An acidic patch beside a partly greasy one poses a chemical problem: a binder must pair the charges and cover the hydrocarbon without leaving polar groups stranded away from water. Such a site, built from helices and a neighbouring strand, was the one presented to a nanobody by a helix-turn-helix transcriptional regulator from Salinigranum. Nothing was measured here; every structure and outcome was computed.

Target sequence: MSTLDEYLRLLANVQRRRILQALADGGSVTVHDDDPTRHARLYHVHLPKLAAADLVDWDPVGGVAVPGPAFDDIVPLLDAIDQLSDES

Starting nanobody: QVQLVESGGGLVQAGGSLRLSCAASRSVISRYTMGWYRQAPGKQRELVADITTDGSTNYADSVKGRFTIARDNAKNTAYLQMNSLKPEDTAVYYCNALYSEGFSAELWGQGTQVTVSS

A model of the two together, with the target as the first chain:
Amino acid sequence: MSTLDEYLRLLANVQRRRILQALADGGSVTVHDDDPTRHARLYHVHLPKLAAADLVDWDPVGGVAVPGPAFDDIVPLLDAIDQLSDES
Amino acid sequence: QVQLVESGGGLVQAGGSLRLSCAASRSVISRYTMGWYRQAPGKQRELVADITTDGSTNYADSVKGRFTIARDNAKNTAYLQMNSLKPEDTAVYYCNALYSEGFSAELWGQGTQVTVSS
Repeated sequence: MSTLDEYLRLLANVQRRRILQALADGGSVTVHDDDPTRHARLYHVHLPKLAAADLVDWDPVGGVAVPGPAFDDIVPLLDAIDQLSDES
Repeated sequence: QVQLVESGGGLVQAGGSLRLSCAASRSVISRYTMGWYRQAPGKQRELVADITTDGSTNYADSVKGRFTIARDNAKNTAYLQMNSLKPEDTAVYYCNALYSEGFSAELWGQGTQVTVSS
């Protein structure tokens, strides 16, 4: 399975795209949420999936994520997706 | 990483006007609530105005009717029009970009000085 196919699969989810875009913009995100279901999915599904692909370094104790070792590989895909959204 | 750069500050006499601009170094502000904060010496930083991604605005009571926040997503810039300025408006003004759906991410500018002389 190609690395590109894996990245595209990860990018097919809006919450993961928002996380990666915010990391590209500012270098860190803090997981917070008044909605327990959305918090649990961020904590136990989305951040772990991104971390397993080395796209983020996820600290679940502190609730903080920063770019991981492979983050630069996904930036061109994020930029392309942004350009498609801007053209709409 | 994105930088927010404020401009348009300076010295102005009471009753005057200034327009602050906040330009982002990349085309990103459409994803953020844009805000202006200010901090006078010895005081806490306070929200002046913000504008959500869908254009809803909020103002501090002390500036309502005098200040107008706007965003121009095509120019990747937020603005604060400040009219009828008073000496108590003297502060460093900071641009802020905030995302807070499920997680929070925040960008800050370095600030621009506004000084209103009587």

Numbering runs sequentially along each chain, without an antibody scheme, and residues are the binder's unless assigned to the target. At the start, Val2, Arg31, Tyr32 and Leu107 surrounded target Asp25. In CDR3, the third binding loop, Gly102 and Ser104 made backbone hydrogen bonds to target His32 and Thr30, while Phe103 lay against target Arg18, Ile19, Ala22, Val29 and Val31. Each design was compared with the parent sequence, meaning the best one so far.

Val28Thr/Ser30Arg/Ala105Ser appeared detrimental to predicted binding. Arg30 formed a salt bridge with target Asp86 and Ser105 hydrogen-bonded to the backbone of target Ser28, while Gln1 left target Gly26. New polar contacts may not repay the cost of shedding water, though no single swap could be blamed.

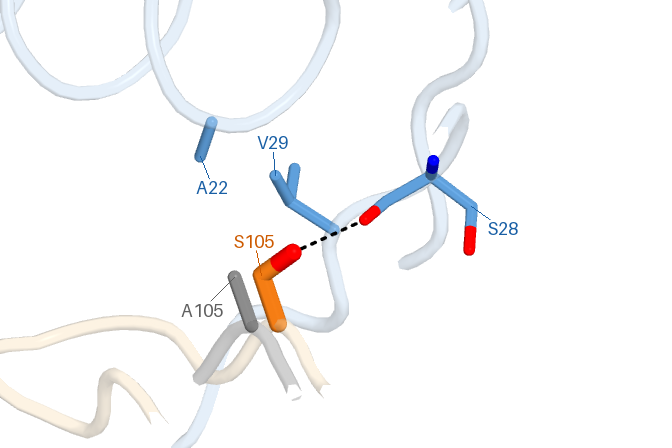
Ala105Ser near target Ala22, Ser28 and Val29, with the old side chain gray, the new one orange and target residues blue. The close-ups each come from a single predicted structure, whose polar contacts are dashed; the discussion ignores those that don't recur across predictions.

It was Val28Ile/Ser30Phe/Gly102Trp that came next, and predicted binding improved. Ile28 rested against target Asp25, which valine had only grazed, and Phe30 reached target Asp86. Trp102 spread over target Gln15, Arg38, Arg41 and Leu42, where glycine had offered only a backbone bond. The extra buried surface plausibly outweighed the loss of Glu101's salt bridge to target Arg38. This became the parent sequence.

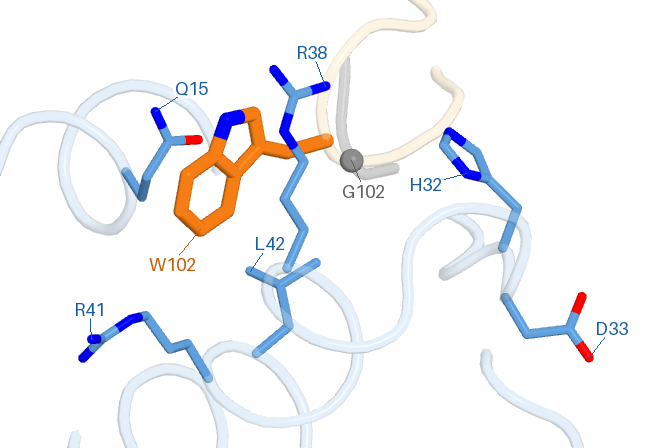
Gly102Trp among target Gln15, His32, Arg38, Arg41 and Leu42.

When we introduced Tyr99Ile/Ser100Asn/Ser104Thr, we saw tighter modelled binding. Ile99 and Asn100 made less contact than their predecessors, but Thr104 kept the backbone bond to target Thr30 and added a hydrogen bond to target His32. Trp102 traded target Arg38 and Arg41 for Ile19 and Asp33, and its backbone bonded to target His32. The loop may have seated better as a whole, and all three swaps were carried forward.

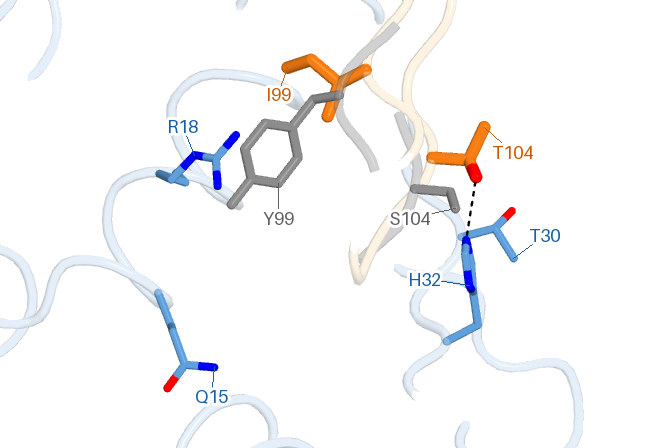
Ser104Thr and Tyr99Ile with target Gln15, Arg18, Thr30 and His32.

Under Leu107Tyr, the predicted interface became much weaker. Leucine had only brushed target Asp25 and Gly26; tyrosine pressed on both and hydrogen-bonded to the backbone of target Ala22 and Gly26. However, the salt bridge that Arg26 by now made with target Asp79 disappeared, suggesting that the ring disturbed the neighbouring charged contacts.

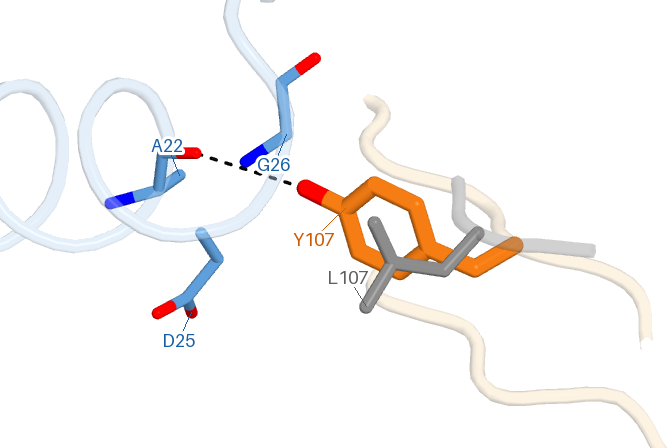
Leu107Tyr beside target Ala22, Asp25 and Gly26.

When Phe103Val was applied, the computed hold on the target weakened sharply. Phenylalanine had spanned target Arg18, Ala22, Val29 and Val31, whereas valine reached only Val31. It was probably too short to fill this space between helix and strand.

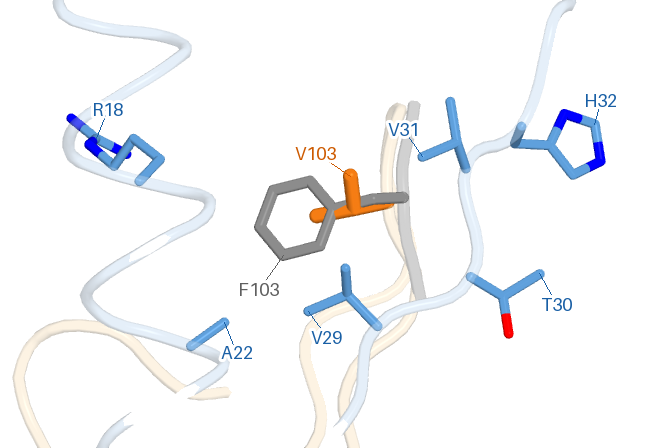
Phe103Val with target Arg18, Ala22, Val29 and Val31.

Phe103Asn yielded a binder predicted to grip far less firmly than the parent sequence. No reliable pose emerged, so its contacts could not be read. A small polar amide would be expected to suit this mostly hydrocarbon surface poorly.

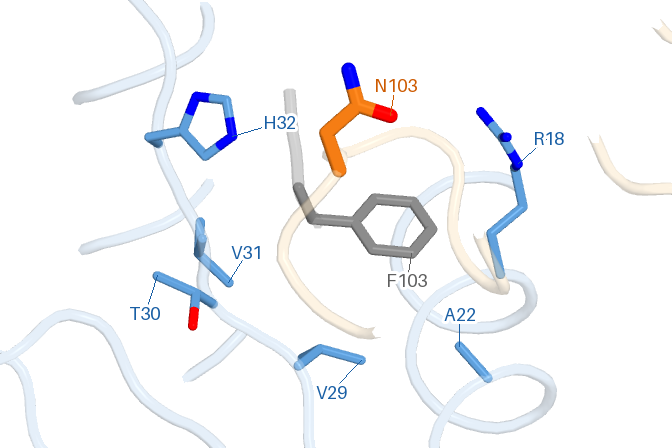
Phe103Asn laid onto the earlier design's pose, near target Arg18, Ala22, Val29 and Val31.

Arg31His/Trp102Thr/Thr104His appeared highly detrimental to predicted binding. His31 still touched target Gln21 but lacked arginine's salt bridges to target Asp25 and Asp82. Thr102 replaced tryptophan's broad coverage with a hydrogen bond to target Gln15, while His104 preserved the backbone bond to target Thr30. Either the lost charge or the lost surface could have accounted for the decline.

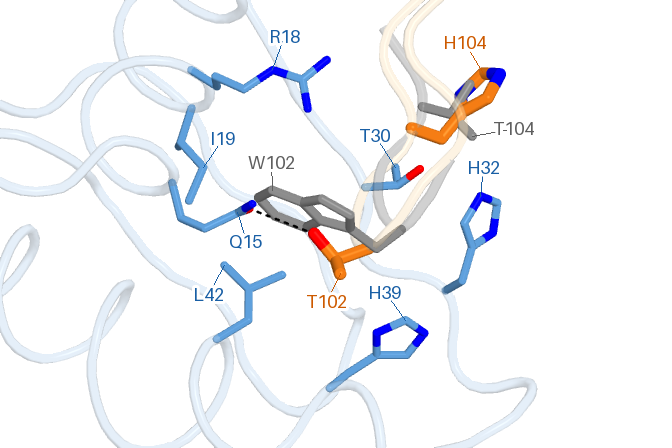
Trp102Thr and Thr104His with target Gln15, Ile19, Thr30, His32 and Leu42.

The next design was Arg26Leu/Ser27Leu/Ile99Val, and its predicted binding worsened greatly. Arg26 had paired with target Asp25 and Asp79 and bonded to the backbone of target Ala24, but neither new leucine found a lasting contact. Val99, like isoleucine, only skimmed target Arg18, so removing a positive charge from the acidic patch seemed the likeliest cause.

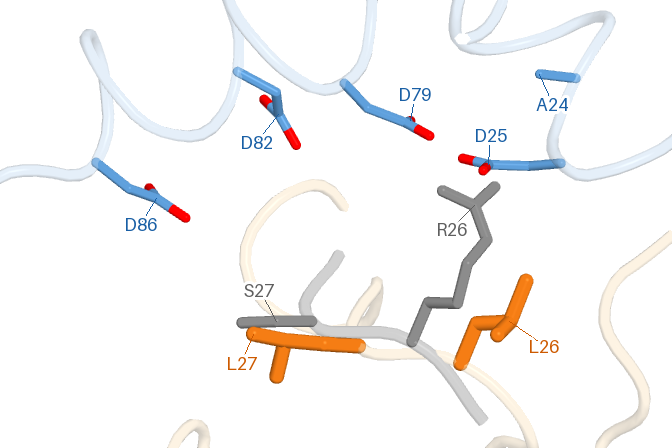
Arg26Leu and Ser27Leu near target Ala24, Asp25, Asp79 and Asp86.

On introducing Ile28Asn, we saw looser modelled binding. Packing against target Asp25 gave way to a hydrogen bond with it, and Glu101 lost a backbone bond to target His32. With that aspartate already well supplied with polar partners, nonpolar cover may have been worth more.

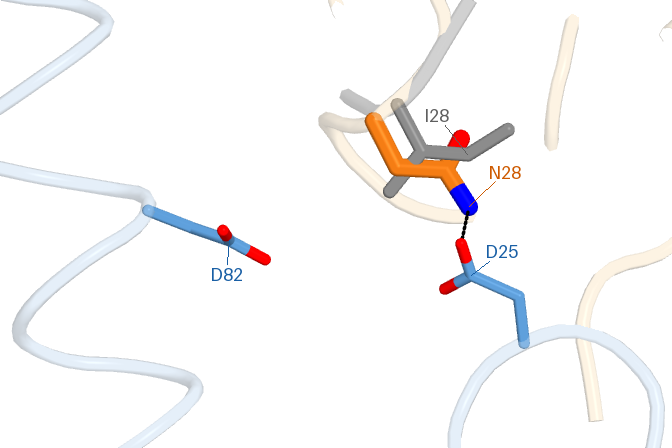
Ile28Asn beside target Asp25 and Asp82.

Under Asn100Gln, the predicted interface became neither stronger nor weaker. Asparagine had scarcely met target His32 and glutamine made no consistent contact, so there was apparently little to lose. The parent sequence kept Asn100.

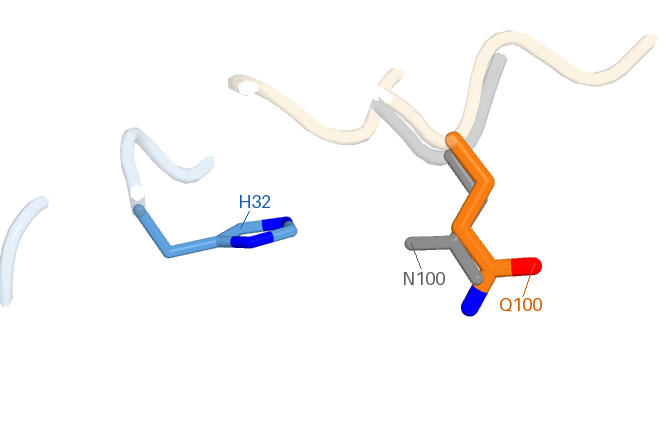
Asn100Gln near target His32.

When Phe30Gln/Phe103Ile/Leu107Phe was applied, computed binding weakened severely. Gln30 gave up light contacts with target Asp82 and Ser85, and Phe107 remained as peripheral as leucine. Ile103, like valine before it, reached only target Val31, which made it the main suspect.

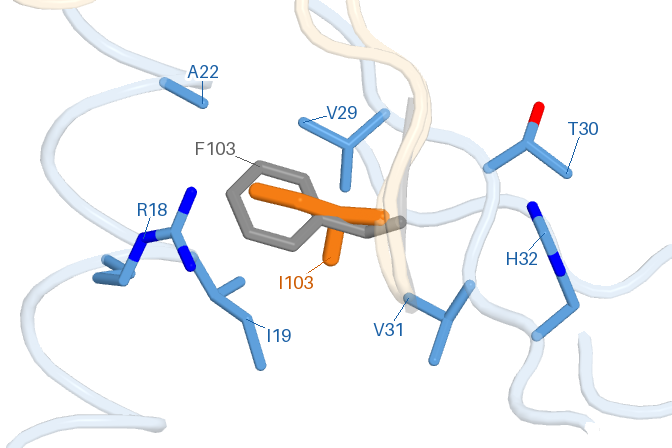
Phe103Ile with target Arg18, Ile19, Ala22, Val29 and Val31.

Ile28Arg/Phe30Tyr/Trp102Gly gave a binder expected to grip much less firmly. Arg28 lay against target Asp82 instead of Asp25, without forming a salt bridge, and Tyr30 stayed marginal. Gly102 retained the backbone bond to target His32 but left target Gln15, Ile19, Asp33 and Leu42 without the ring's cover, probably a major cost.

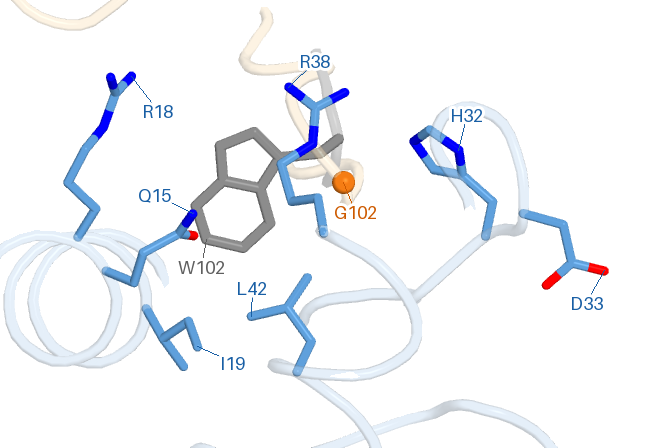
Trp102Gly with target Gln15, Ile19, His32, Asp33 and Leu42.

Ile99Pro/Asn100Ile/Phe103Ile appeared very harmful to predicted binding. Pro99 gained contact with target Ala22 and Ile100 with target Arg18, while Ile103 now met only target Ile19 and Val29. Elsewhere, Arg26 lost its salt bridge to target Asp79, Glu101 lost one to target Arg18, and Ile28 left target Asp25. Reshaping CDR3 seemingly unsettled both loops.

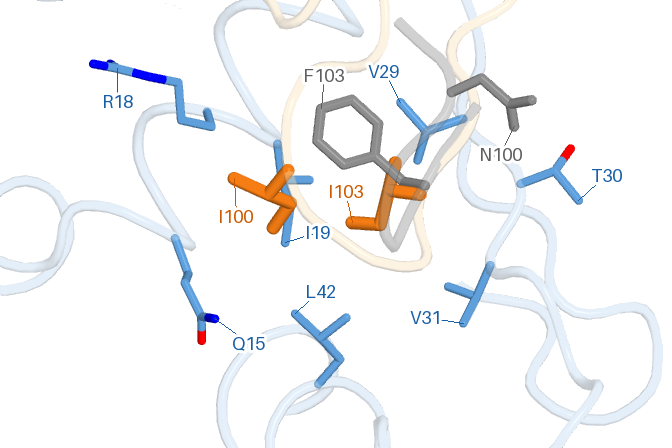
Phe103Ile and Asn100Ile with target Arg18, Ile19, Val29 and Val31.

Then came Arg26Leu/Tyr32Trp/Trp102Leu, and predicted binding fell steeply. The swaps removed Arg26's charge, the tyrosine that hydrogen-bonded to target Asp25, and the large ring at 102. The model could not place this design with confidence, leaving their separate effects unknown.

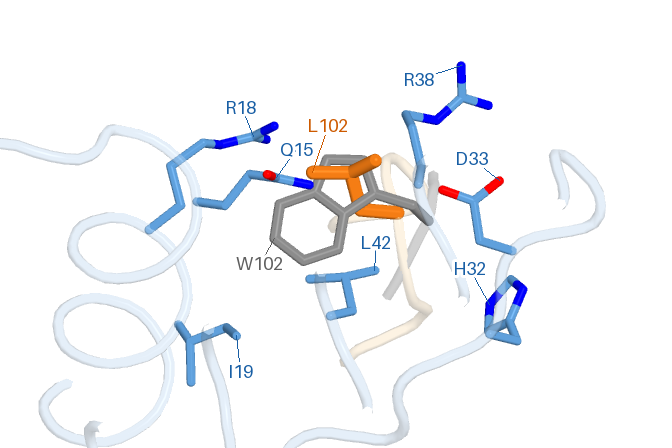
Trp102Leu laid onto the earlier design's pose, near target Gln15, Ile19, His32 and Leu42.

When we introduced Phe103Leu, we saw tighter modelled binding. Leucine kept target Arg18 and Val29 and exchanged target Ala22 and Val31 for Ile19. Phe30 settled against target Asp86, although Glu101 and Thr104 lost hydrogen bonds to target His32. The contacts alone did not explain the gain. Leucine branches farther from the backbone than valine or isoleucine, and may have combined enough reach with an easier fit than a flat ring. This became the parent sequence.

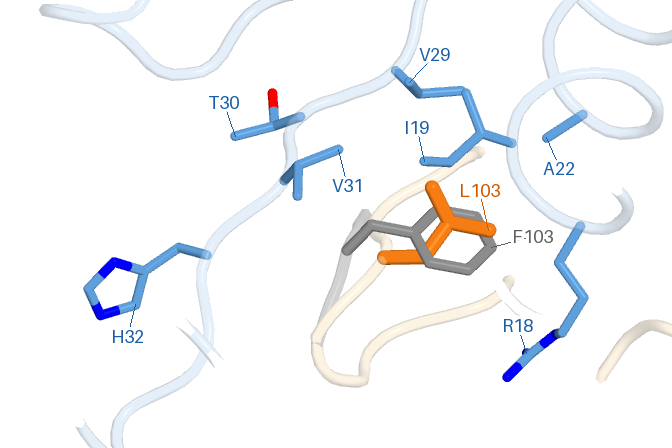
Phe103Leu with target Arg18, Ile19, Ala22, Val29 and Val31.

Under Arg26Glu/Ser27Asn/Trp102Tyr, the predicted interface became far weaker. Glu26 brought negative charge toward the acidic patch and held no contact, and Asn27 lost serine's hydrogen bond to target Asp86. Tyr102 packed against target His39 and Leu42, covering less than tryptophan had. The pose also shifted, so charge repulsion and poorer packing could both have contributed.

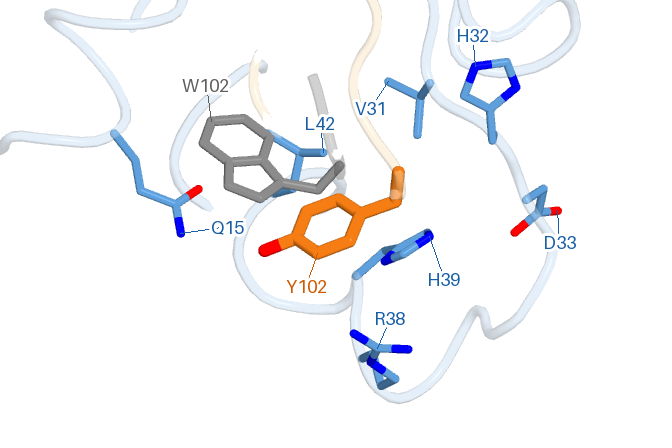
Trp102Tyr with target Gln15, His32, Asp33, His39 and Leu42.

When Arg26His/Arg31Gln/Trp102Leu was applied, computed binding dropped sharply, and no trustworthy pose was found. The design lacked both arginines that had paired with the target's aspartates, as well as the tryptophan, and so had presumably lost anchors in both loops.

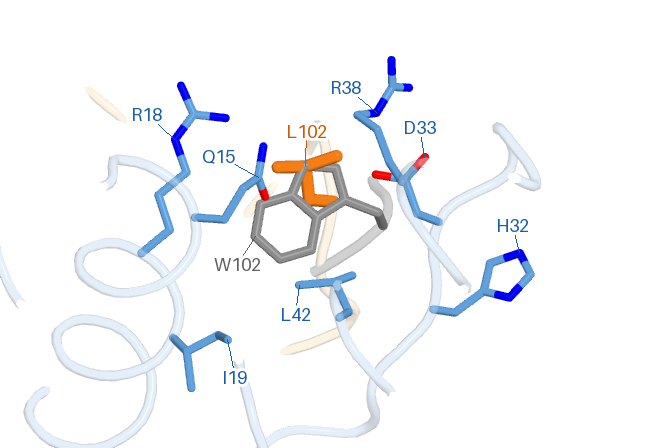
Trp102Leu with target Gln15, Arg18, Ile19, His32 and Leu42.

The best design overall was therefore the one completed by Phe103Leu, which carried Val28Ile/Ser30Phe/Tyr99Ile/Ser100Asn/Gly102Trp/Phe103Leu/Ser104Thr relative to the start. It was predicted to bind far better than the starting nanobody, with a confidently modelled interface.

Final nanobody: QVQLVESGGGLVQAGGSLRLSCAASRSIIFRYTMGWYRQAPGKQRELVADITTDGSTNYADSVKGRFTIARDNAKNTAYLQMNSLKPEDTAVYYCNALINEWLTAELWGQGTQVTVSS

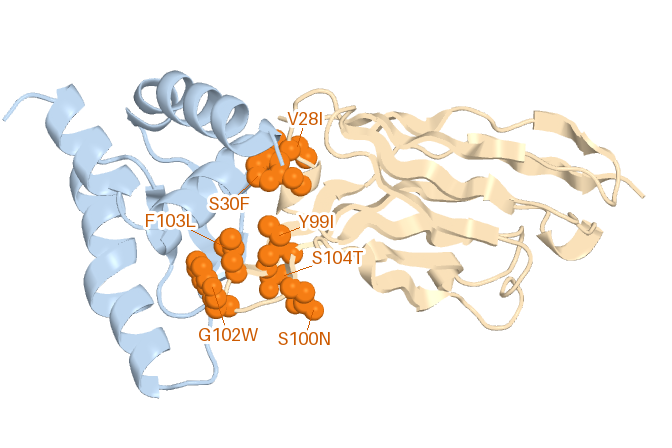
The final complex, with the target pale blue, the binder pale orange and side chains that differ from the start as orange spheres.

At the acidic patch, the predictions favored Arg26 and Arg31 to pair with target Asp25, Asp79 and Asp82, with Tyr32 hydrogen-bonding to target Asp25 and nonpolar Ile28 packed against it. In CDR3 they favored a broad tryptophan at 102 across target Gln15, Arg18, Ile19, Asp33 and Leu42, and leucine, ahead of phenylalanine, at 103. Backbone bonds from 102 and 104 to target His32 and Thr30 held that loop along the strand, while position 100 tolerated a longer amide. The cases for the arginines, Tyr32 and Trp102 rested on combined swaps and were less certain than those for positions 28 and 103.

The predictions argued against removing those arginines, shrinking 102, placing a short, polar or beta-branched side chain at 103, and putting tyrosine at 107. They also gave little reason to add hydrogen bonds at the expense of existing packing or salt bridges.